A protein surface made mostly of loops, and rich in glycine and polar residues, poses a difficult chemical problem. Its amides and charged groups are already well served by water, so a binder must replace the hydrogen bonds it displaces while finding enough nonpolar surface to bury. The site considered here is of this kind. It belongs to a 3-keto-disaccharide hydrolase domain-containing protein from the PVC group, and the binder is a nanobody.

Target sequence: MDDRKLLESGPRSKRLFTNFALHVEFLLPFKPEGRGQDRANSGVYLQDRYEVQVLDSFGLKGLNNECGAIYGKTAPSVNMCFPPLQWQTYDANFQAAQFNGDGKKIKNALVTLRHNGVIVLDRVEINGPTGGGKPESPAGGAIQLQGHGNPVFYRNIWIVPKD

Starting nanobody: QVQLQESGGGLEQPGGSLRLSCATSGVTFGIIEMGWYRQAPGKQRELVATFFKGIRPKYADFVEGRFTISRDNAKNTVYLQMNGLRPEDTAVYYCHAKEATREAGENIDYWGQGTQVTVSS

In silico complex, binder last:
């Protein structure tokens, strides 16, 4: 994993993961002309399927399309976003969706997310892929840092398999 | 409540152009998705174009570069410029928005009343 990188197309891990702990640090650019989703939009995809939103949400309500959310599905319980130009942390514990022998999903994926040390998603079930995510399956998936035309920097990325 | 009002539909010849407009009001929280769907008689409603994550235009494959989605935030209006119209584009076109939320449950989808586009054969 790269220690620090300017993202436009987003790096993916070479290795695939099922259950894991993830640590990532990110630095949001200052974008004073931007509004809403135009402010430093990026994302951390879990298994290429589920996006944890990265956005300059400092001072905002903490909606389900803002920093710390499972995009479009679950808002963070509290908005812990720092101002831009300050390094921030995500620490996630992820359990993959589970399937039976016939390929039917029997358990949703589960995520606990700490944002700047505070739990903002507490054992949240994810009922399907977020927008832009790949279909669910029993197979593992990559960790991807996705860019949306904003130069967000990432560093100190650690992934610990928990199979 | 979010309200959506479409305009700009009408009758056009093949190869012609129309510009659809959708005025929005009543947004309390931010918008996750906003765009256009269409429904021809006897068919399911299908995506035409949307702003993915509110910022990136995304188009259905059948658009084939003929339509362009755009917006004017000062007027709270989203547009669909439709060029190179074909008879198979005949449908009711609906403005769609999905609002962000803090509340438990699924995001709320909002639909306009629709505007008829008819392309003669």
């Amino acid at each position: 994993m790269d220690d620090r990188k300017l993202l436009e197309s987003g790096p993916r891990s070479k290795r695939l993961f099922t259950n894991f702990a993830l640590h990532v640090e990110f630095l949001l650019p200052f974008k004073p002309e931007g509004r809403g989703q135009d402010r430093a939009n990026s994302g951390v995809y879990l298994q290429d399927r589920y996006e944890v939103q990265v956005l300059d949400s400092f001072g905002l309500k903490g909606l389900n399309n803002e920093c710390g959310a499972i995009y479009g599905k679950t808002a963070p319980s509290v908005n812990m976003c720092f101002p831009p130009l300050q390094w921030q942390t995500y620490d996630a514990n992820f359990q993959a969706a589970q399937f039976n022998g016939d390929g039917k999903k029997i358990k949703n994926a589960l995520v606990t997310l700490r944002h700047n040390g505070v739990i903002v998603l507490d054992r949240v079930e994810i009922n399907g892929p977020t927008g832009g995510g790949k279909p669910e399956s029993p197979a593992g998936g990559a960790i991807q840092l996705q860019g949306h035309g904003n130069p967000v920097f990432y560093r100190n990325i650690w992934i610990v398999p928990k199979d | 409540q979010v309200q959506l009002q479409e305009s700009g539909g009408g009758l056009e010849q093949p190869g012609g152009s129309l510009r659809l407009s959708c005025a929005t009001s009543g947004v309390t929280f931010g918008i996750i998705e906003m765009g256009w769907y269409r429904q021809a008689p006897g068919k399911q409603r299908e995506l035409v174009a949307t702003f993915f994550k509110g910022i990136r235009p995304k188009y259905a494959d059948f658009v084939e570069g003929r339509f362009t989605i755009s917006r004017d935030n000062a007027k709270n209006t989203v547009y669909l410029q439709m060029n190179g119209l074909r008879p198979e584009d005949t449908a009711v076109y609906y403005c769609h928005a999905k609002e962000a939320t803090r509340e438990a449950g699924e995001n709320i989808d909002y639909w306009g009343q629709g505007t008829q586009v008819t392309v003669s054969s």

Residues are numbered sequentially along each chain, without an antibody numbering scheme. All structures and effects on binding described here come from computation, not experiment. Each candidate is made from, and compared with, the best design so far, called the parent sequence. Mutations are always in the nanobody.

In the starting model, Phe29 and Ile32 of CDR1 rest on the target's Lys61 and Leu63, and on its Tyr71, respectively. CDR2 places Lys53 in a salt bridge with target Glu51, while CDR3 hydrogen-bonds to the loops around target Asn64.

## Candidate 1: Arg102Leu

The Arg102Leu variant is set against the parent sequence, and its predicted binding is inferior. In CDR3, Arg102 hydrogen-bonds to the backbone of target Gly62 and Pro76 and lies against Leu63. With leucine, the nanobody cannot be placed reliably. Leucine has no side-chain donors for backbone carbonyls, which may explain the loss.

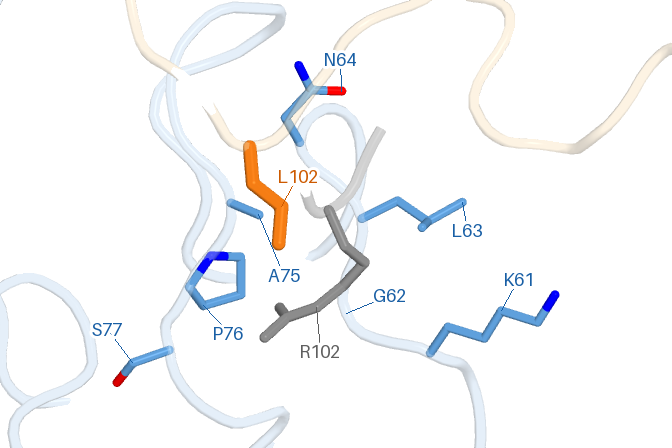
Arg102Leu, laid onto the parent's pose near target Gly62, Leu63 and Pro76, with the old side chain gray, the new one orange and target residues blue. Only one of the repeated predictions is pictured each time, with dashes for its possible hydrogen bonds; some don't hold up in repeat predictions, and the text doesn't count them.

## Candidate 2: Ala100Tyr

For Ala100Tyr, the computed outcome is negative for binding. The methyl group of Ala100, in CDR3, sits against target Leu63, whereas the tyrosine variant has no trustworthy bound arrangement. An aromatic ring may need more room than this position offers.

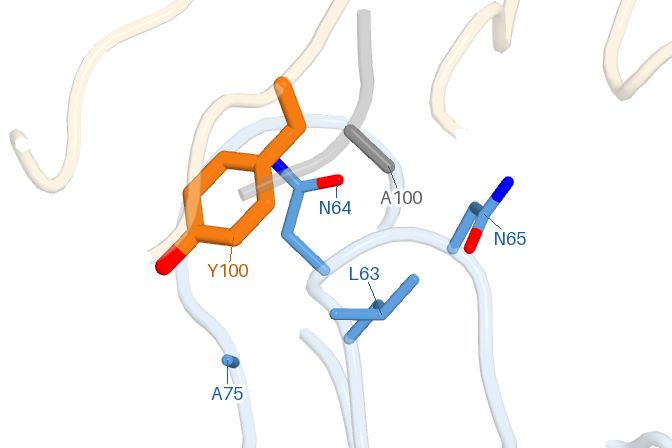
Ala100Tyr beside target Leu63, Asn64, Asn65 and Ala75.

## Candidate 3: Ala100Asn

After Ala100Asn, the predicted affinity is lower. A polar amide replaces the methyl next to target Leu63, and the binding geometry is again uncertain. Tyrosine and asparagine are both larger and more polar than alanine, suggesting that a small nonpolar residue fits best. Ala100 stays.

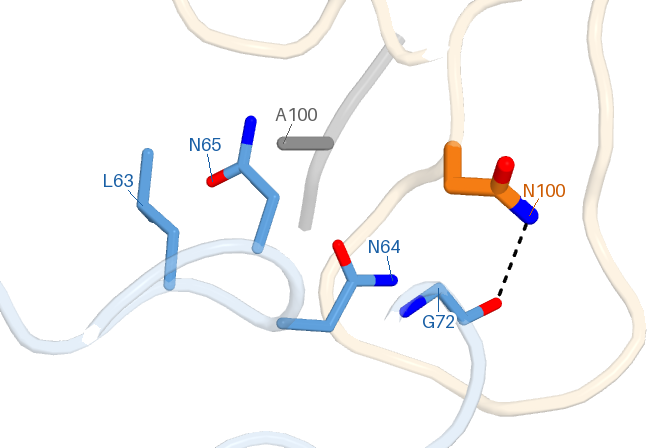
Ala100Asn beside target Leu63, Asn64, Asn65 and Gly72.

## Candidate 4: Ile32Leu + Arg56Thr

Ile32Leu + Arg56Thr is predicted to bind better than the parent sequence. In CDR1, Ile32 meets only target Tyr71, but Leu32 also reaches Asn65 and Gly72, and its backbone hydrogen-bonds to Tyr71. In CDR2, Arg56 grazes target His148, whereas Thr56 forms a hydrogen bond with it. The nanobody shifts, and its Arg102 gains a bond to the backbone of target Lys61. Either mutation could supply the benefit, and both are carried forward.

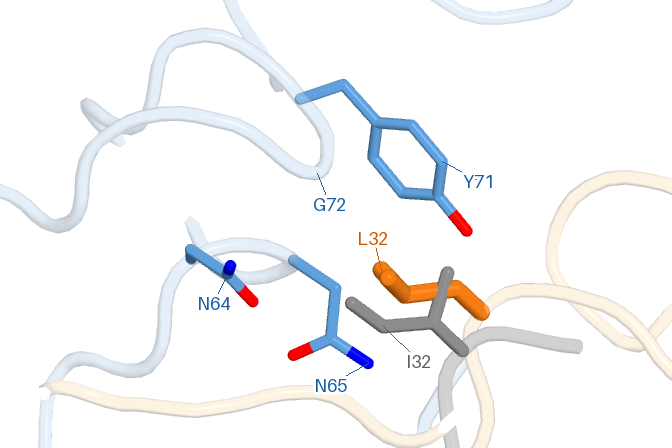
Ile32Leu among target Asn64, Asn65, Tyr71 and Gly72.

## Candidate 5: Ile31Lys

The computed effect of Ile31Lys on binding is essentially flat. Ile31 of CDR1 only brushes target Gln37 and Asn65, while lysine lies along Leu63. The nanobody moves, and its Glu33 gains packing and a hydrogen bond with target Tyr71. However, its Phe29 leaves target Leu63, and its Leu32 loses the Asn65 contact and the backbone bond to Tyr71. These changes appear to cancel, and Ile31 is retained.

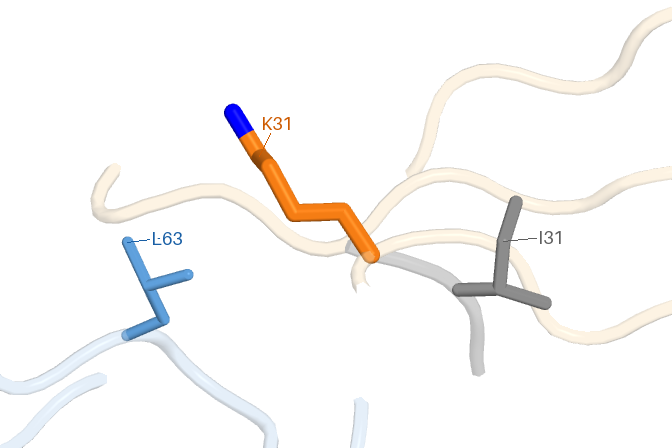
Ile31Lys next to target Leu63.

## Candidate 6: Leu32Lys

After Leu32Lys, the expected affinity is far lower. Leucine's contacts with target Asn65, Tyr71 and Gly72 give way to a complex that cannot be modelled with confidence. A plausible cause is the cost of stripping water from a charged amine in a spot that suits a hydrocarbon.

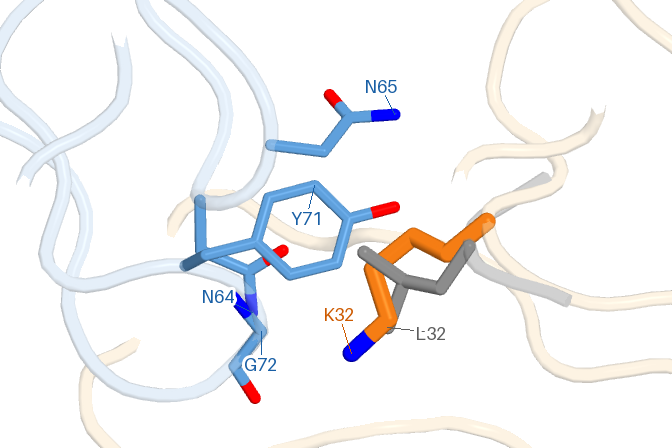
Leu32Lys among target Asn64, Asn65, Tyr71 and Gly72.

## Candidate 7: Arg102Met

Set against the parent sequence, Arg102Met shows inferior predicted binding. Methionine lies against target Lys61 and Leu63, and the nanobody's Phe52 gains contact with target Tyr71. Arginine's hydrogen bonds to the backbone of target Lys61, Gly62 and Pro76 are gone, however. A long, flexible chain seems insufficient without the polar tip.

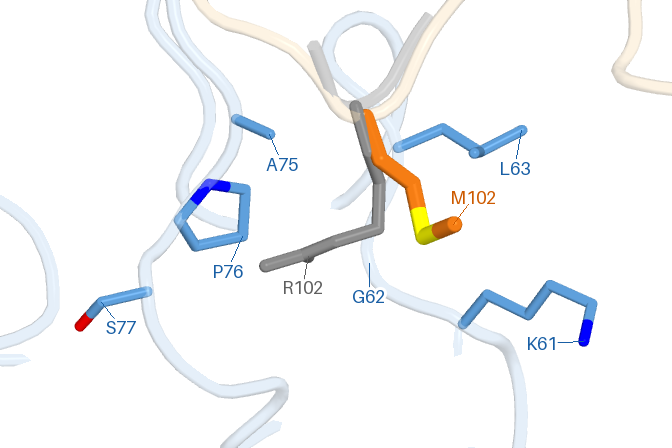
Arg102Met near target Lys61, Gly62, Leu63 and Pro76.

## Candidate 8: Leu32Arg

For Leu32Arg, the computed outcome is strongly negative for binding. No dependable arrangement replaces leucine's fit against target Asn65, Tyr71 and Gly72. Together with lysine, this suggests that a long, positively charged side chain is poorly accommodated here.

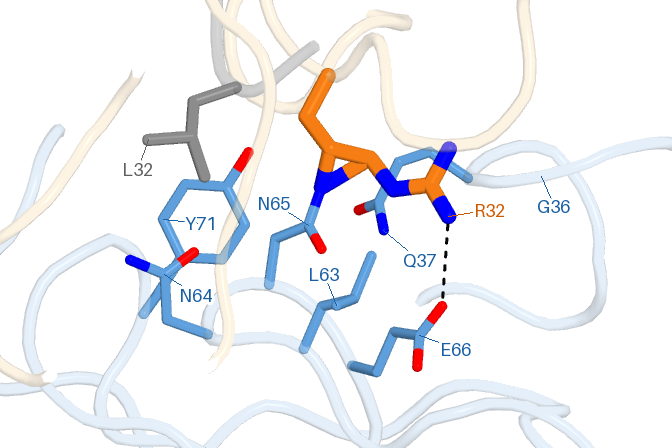
Leu32Arg with nearby target residues, including Asn65, Glu66 and Tyr71.

## Candidate 9: Gly30Asn

After Gly30Asn, the predicted affinity is higher. Gly30 of CDR1 has no persistent contact, whereas asparagine settles against target Leu63. The nanobody's Phe29 moves from that leucine to target Arg35, and its Phe52 gains contact with target Tyr71. The added side chain may help by covering Leu63 or by restricting a flexible loop. Asn30 enters the parent sequence.

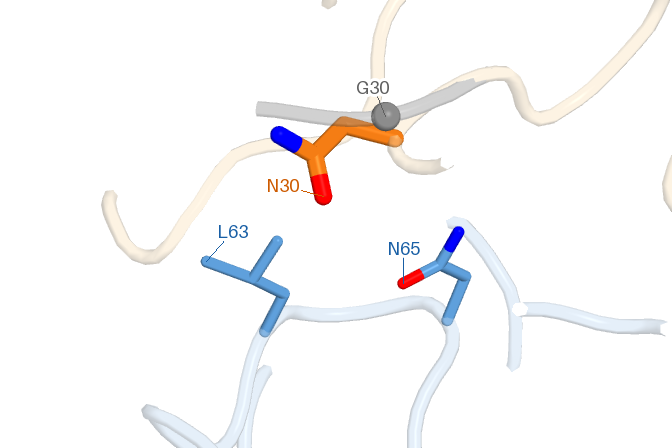
Gly30Asn beside target Leu63 and Asn65.

## Candidate 10: Thr56Ser + Asn107Tyr

The Thr56Ser + Asn107Tyr variant is far inferior to the parent sequence in predicted binding. Serine preserves the hydrogen bond to target His148. In CDR3, Asn107 bonds to target Asn64 and the backbone of Gly72, while tyrosine merely skims Gly72. A new bond from the backbone of the nanobody's Glu106 to target Asn64 does not compensate. Loss of the Asn107 amide is the likelier cause, although neither mutation is examined alone.

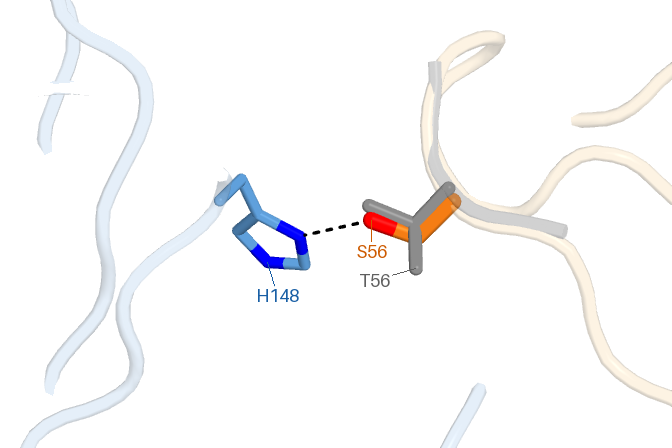
Thr56Ser next to target His148.

## Candidate 11: Thr101Asn

For Thr101Asn, the computed outcome is positive for binding. Both residues hydrogen-bond to target Asn64 through their backbone, so the local contacts do not explain the gain. Further along CDR3, Arg102 forms a backbone-to-backbone bond with target Ala75, and Ala104 does the same with target Lys73 while also resting against it. The nanobody's Arg102 loses its bond to target Lys61, and its Ile55 leaves target His148. Asparagine, lacking threonine's β-branch, may let CDR3 align more closely with the target backbone. It is carried forward.

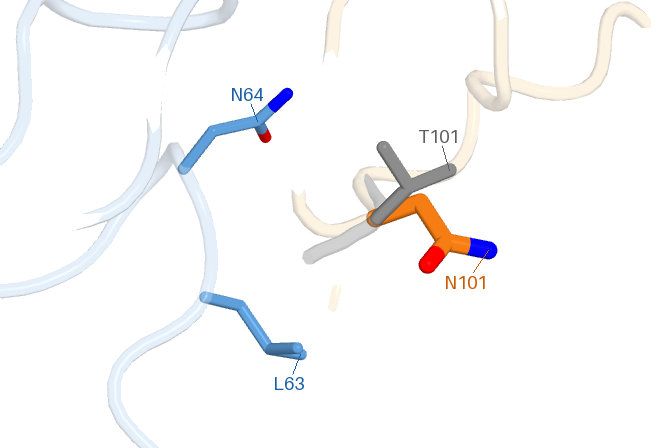
Thr101Asn beside target Leu63 and Asn64.

## Candidate 12: Arg102Ile

After Arg102Ile, the modelled affinity is much lower. Isoleucine contacts target Leu63 but gives up arginine's bonds to Gly62, Ala75 and Pro76. The nanobody's Ala104 also separates from target Lys73, though its Ile55 regains target His148. Arginine thus appears to hold the neighboring stretch of CDR3 in place.

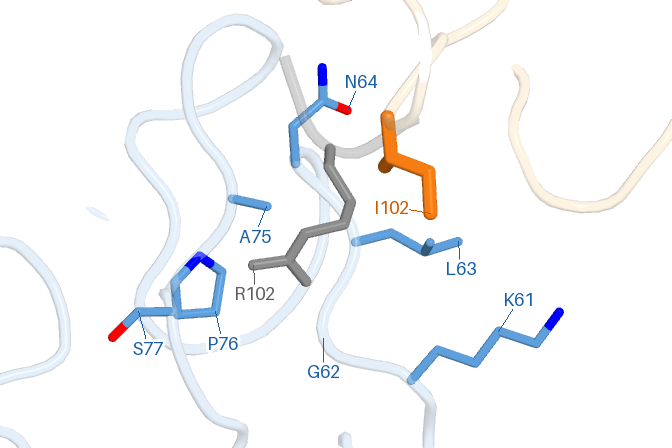
Arg102Ile near target Gly62, Leu63, Ala75 and Pro76.

## Candidate 13: Ile55Leu

Compared with the parent sequence, Ile55Leu is predicted to bind far more weakly. Ile55 of CDR2 lies against target Gln37 and Asn41, and leucine keeps both contacts and adds Asp38, which does not explain the decline. In CDR3, Arg102 gains contact with target Leu63 but loses its backbone bond to Ala75, and Ala104 releases target Lys73. The altered branching may disturb how the whole nanobody sits.

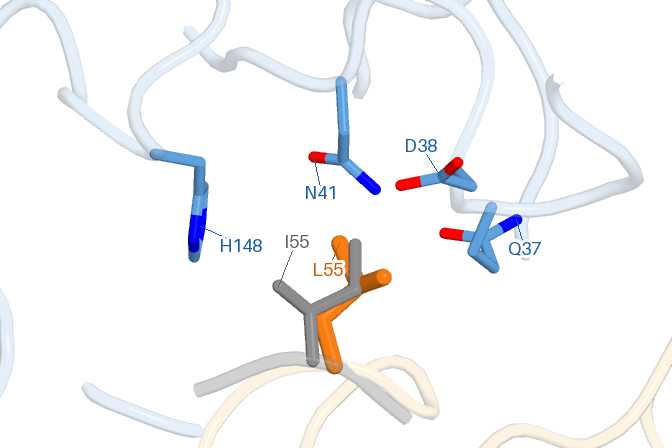
Ile55Leu among target Gln37, Asp38, Asn41 and His148.

## Candidate 14: Arg102Ser

The computed result for Arg102Ser is strongly negative for binding. Serine makes only glancing contact with target Leu63 and Ala75, and arginine's hydrogen bonds disappear. The nanobody's Ile55 again recovers target His148 while its Ala104 loses target Lys73. Serine has a donor but little reach, so all the substitutions here are consistent with a need for both length and hydrogen bonding.

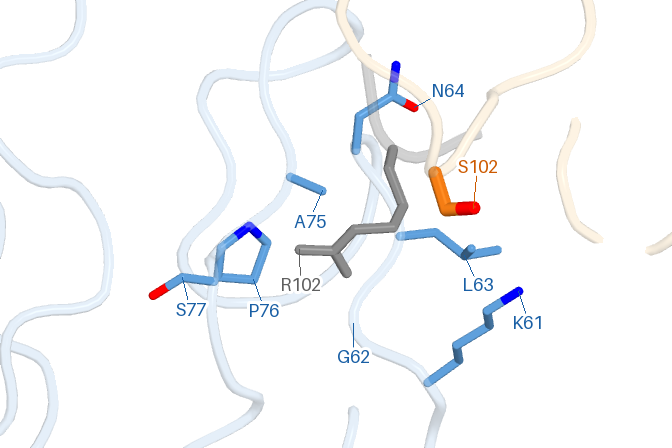
Arg102Ser near target Gly62, Leu63, Ala75 and Pro76.

## Candidate 15: Leu32Val + Ile55Pro

After Leu32Val + Ile55Pro, the predicted affinity is far lower, and no convincing docked structure emerges. Valine may be too short to reproduce leucine's contacts with target Asn65, Tyr71 and Gly72. Proline constrains the CDR2 backbone where isoleucine meets target Gln37 and Asn41. The two effects cannot be separated.

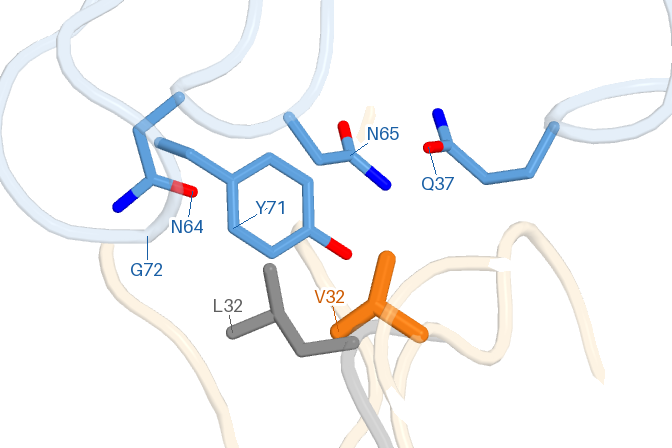
Leu32Val, laid onto the parent's pose near target Asn65, Tyr71 and Gly72.

## Candidate 16: Phe29Pro

Phe29Pro is practically indistinguishable from the parent sequence in predicted binding. The CDR1 phenylalanine now rests on target Arg35 and Gly36, while proline only grazes Gln37. The ring's contacts therefore seem to contribute little, but with no gain from replacing it, Phe29 remains.

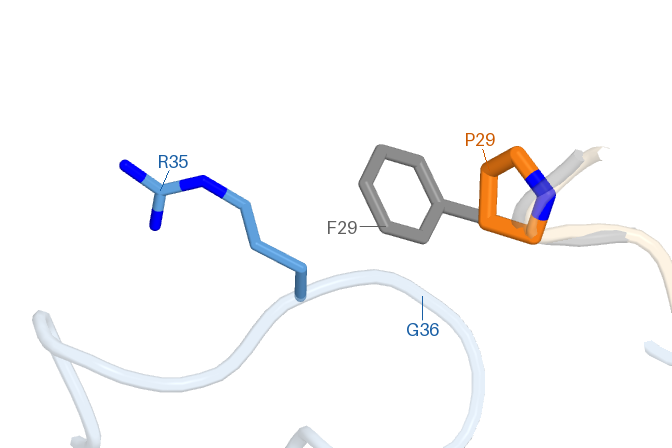
Phe29Pro beside target Arg35 and Gly36.

## Candidate 17: Leu32Phe

For Leu32Phe, the computed outcome is sharply negative for binding. The variant cannot be positioned reliably, although phenylalanine is nonpolar like leucine. Charge alone therefore cannot account for the losses at this position. The space bounded by target Asn65, Tyr71 and Gly72 probably selects for size and shape as well.

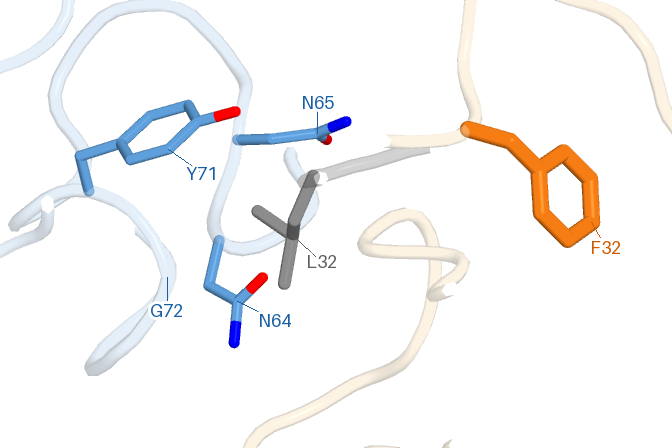
Leu32Phe, laid onto the parent's pose near target Asn65, Tyr71 and Gly72.

## Candidate 18: Lys58Met

After Lys58Met, the expected affinity is higher. Lys58 of CDR2 has no lasting contact, and methionine only just reaches target Gly132, while the nanobody's Ile55 returns to target His148. These modest changes explain the gain only in part, and removing a charge at the interface edge may also contribute. Met58 is kept.

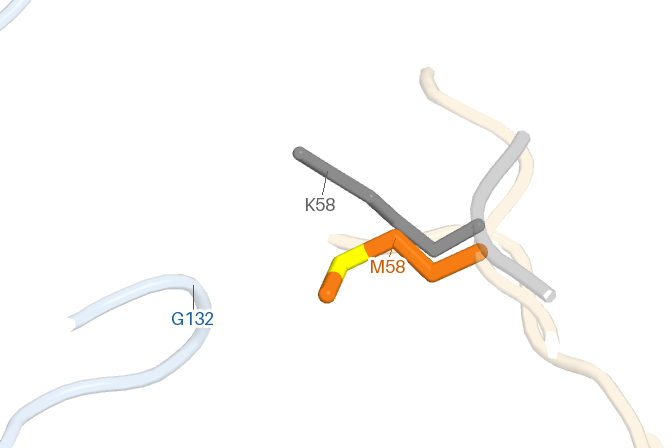
Lys58Met next to target Gly132.

## What the target asks of a binder

The best design overall carries Gly30Asn + Ile32Leu + Arg56Thr + Lys58Met + Thr101Asn. Its interface is modelled with confidence, and it is predicted to bind far better than the starting nanobody.

Final nanobody: QVQLQESGGGLEQPGGSLRLSCATSGVTFNILEMGWYRQAPGKQRELVATFFKGITPMYADFVEGRFTISRDNAKNTVYLQMNGLRPEDTAVYYCHAKEANREAGENIDYWGQGTQVTVSS

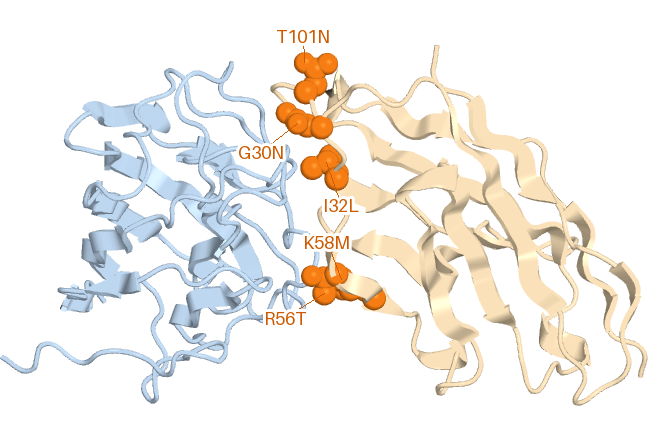
The final complex, with the target pale blue, the nanobody pale orange and side chains that differ from the start as orange spheres.

In CDR3, the predictions favor hydrogen bonding to the target's backbone. Arg102 supplies the reach and donors for target Gly62 and Pro76, and the backbones of Asn101, Arg102 and Ala104 pair with target Asn64, Ala75 and Lys73. Position 100 suits a small nonpolar residue. A compact amide at 107 bridges target Asn64 and Gly72, though the evidence for its importance comes from a double mutation.

In CDR1, they favor leucine at 32, fitted against target Asn65, Tyr71 and Gly72, and asparagine at 30, covering target Leu63. Positions 29 and 31 each tolerate the substitution tried. In CDR2, they favor isoleucine at 55 beside target Asn41 and His148, and neutral methionine over lysine at 58. Threonine at 56 offers a hydroxyl to target His148, but its benefit is not isolated. The nanobody's Lys53 pairs with target Glu51 and hydrogen-bonds to Asn41, Ser42 and Gln53, while its Phe52 meets target Tyr71, Gly131 and His148. Both look central, although neither is varied.

The predictions argue against short or nonpolar replacements for Arg102, larger polar residues at 100, and positively charged or aromatic side chains at 32. They also caution against assuming that a conservative exchange is safe, since even leucine in place of Ile55 carries a large computed cost.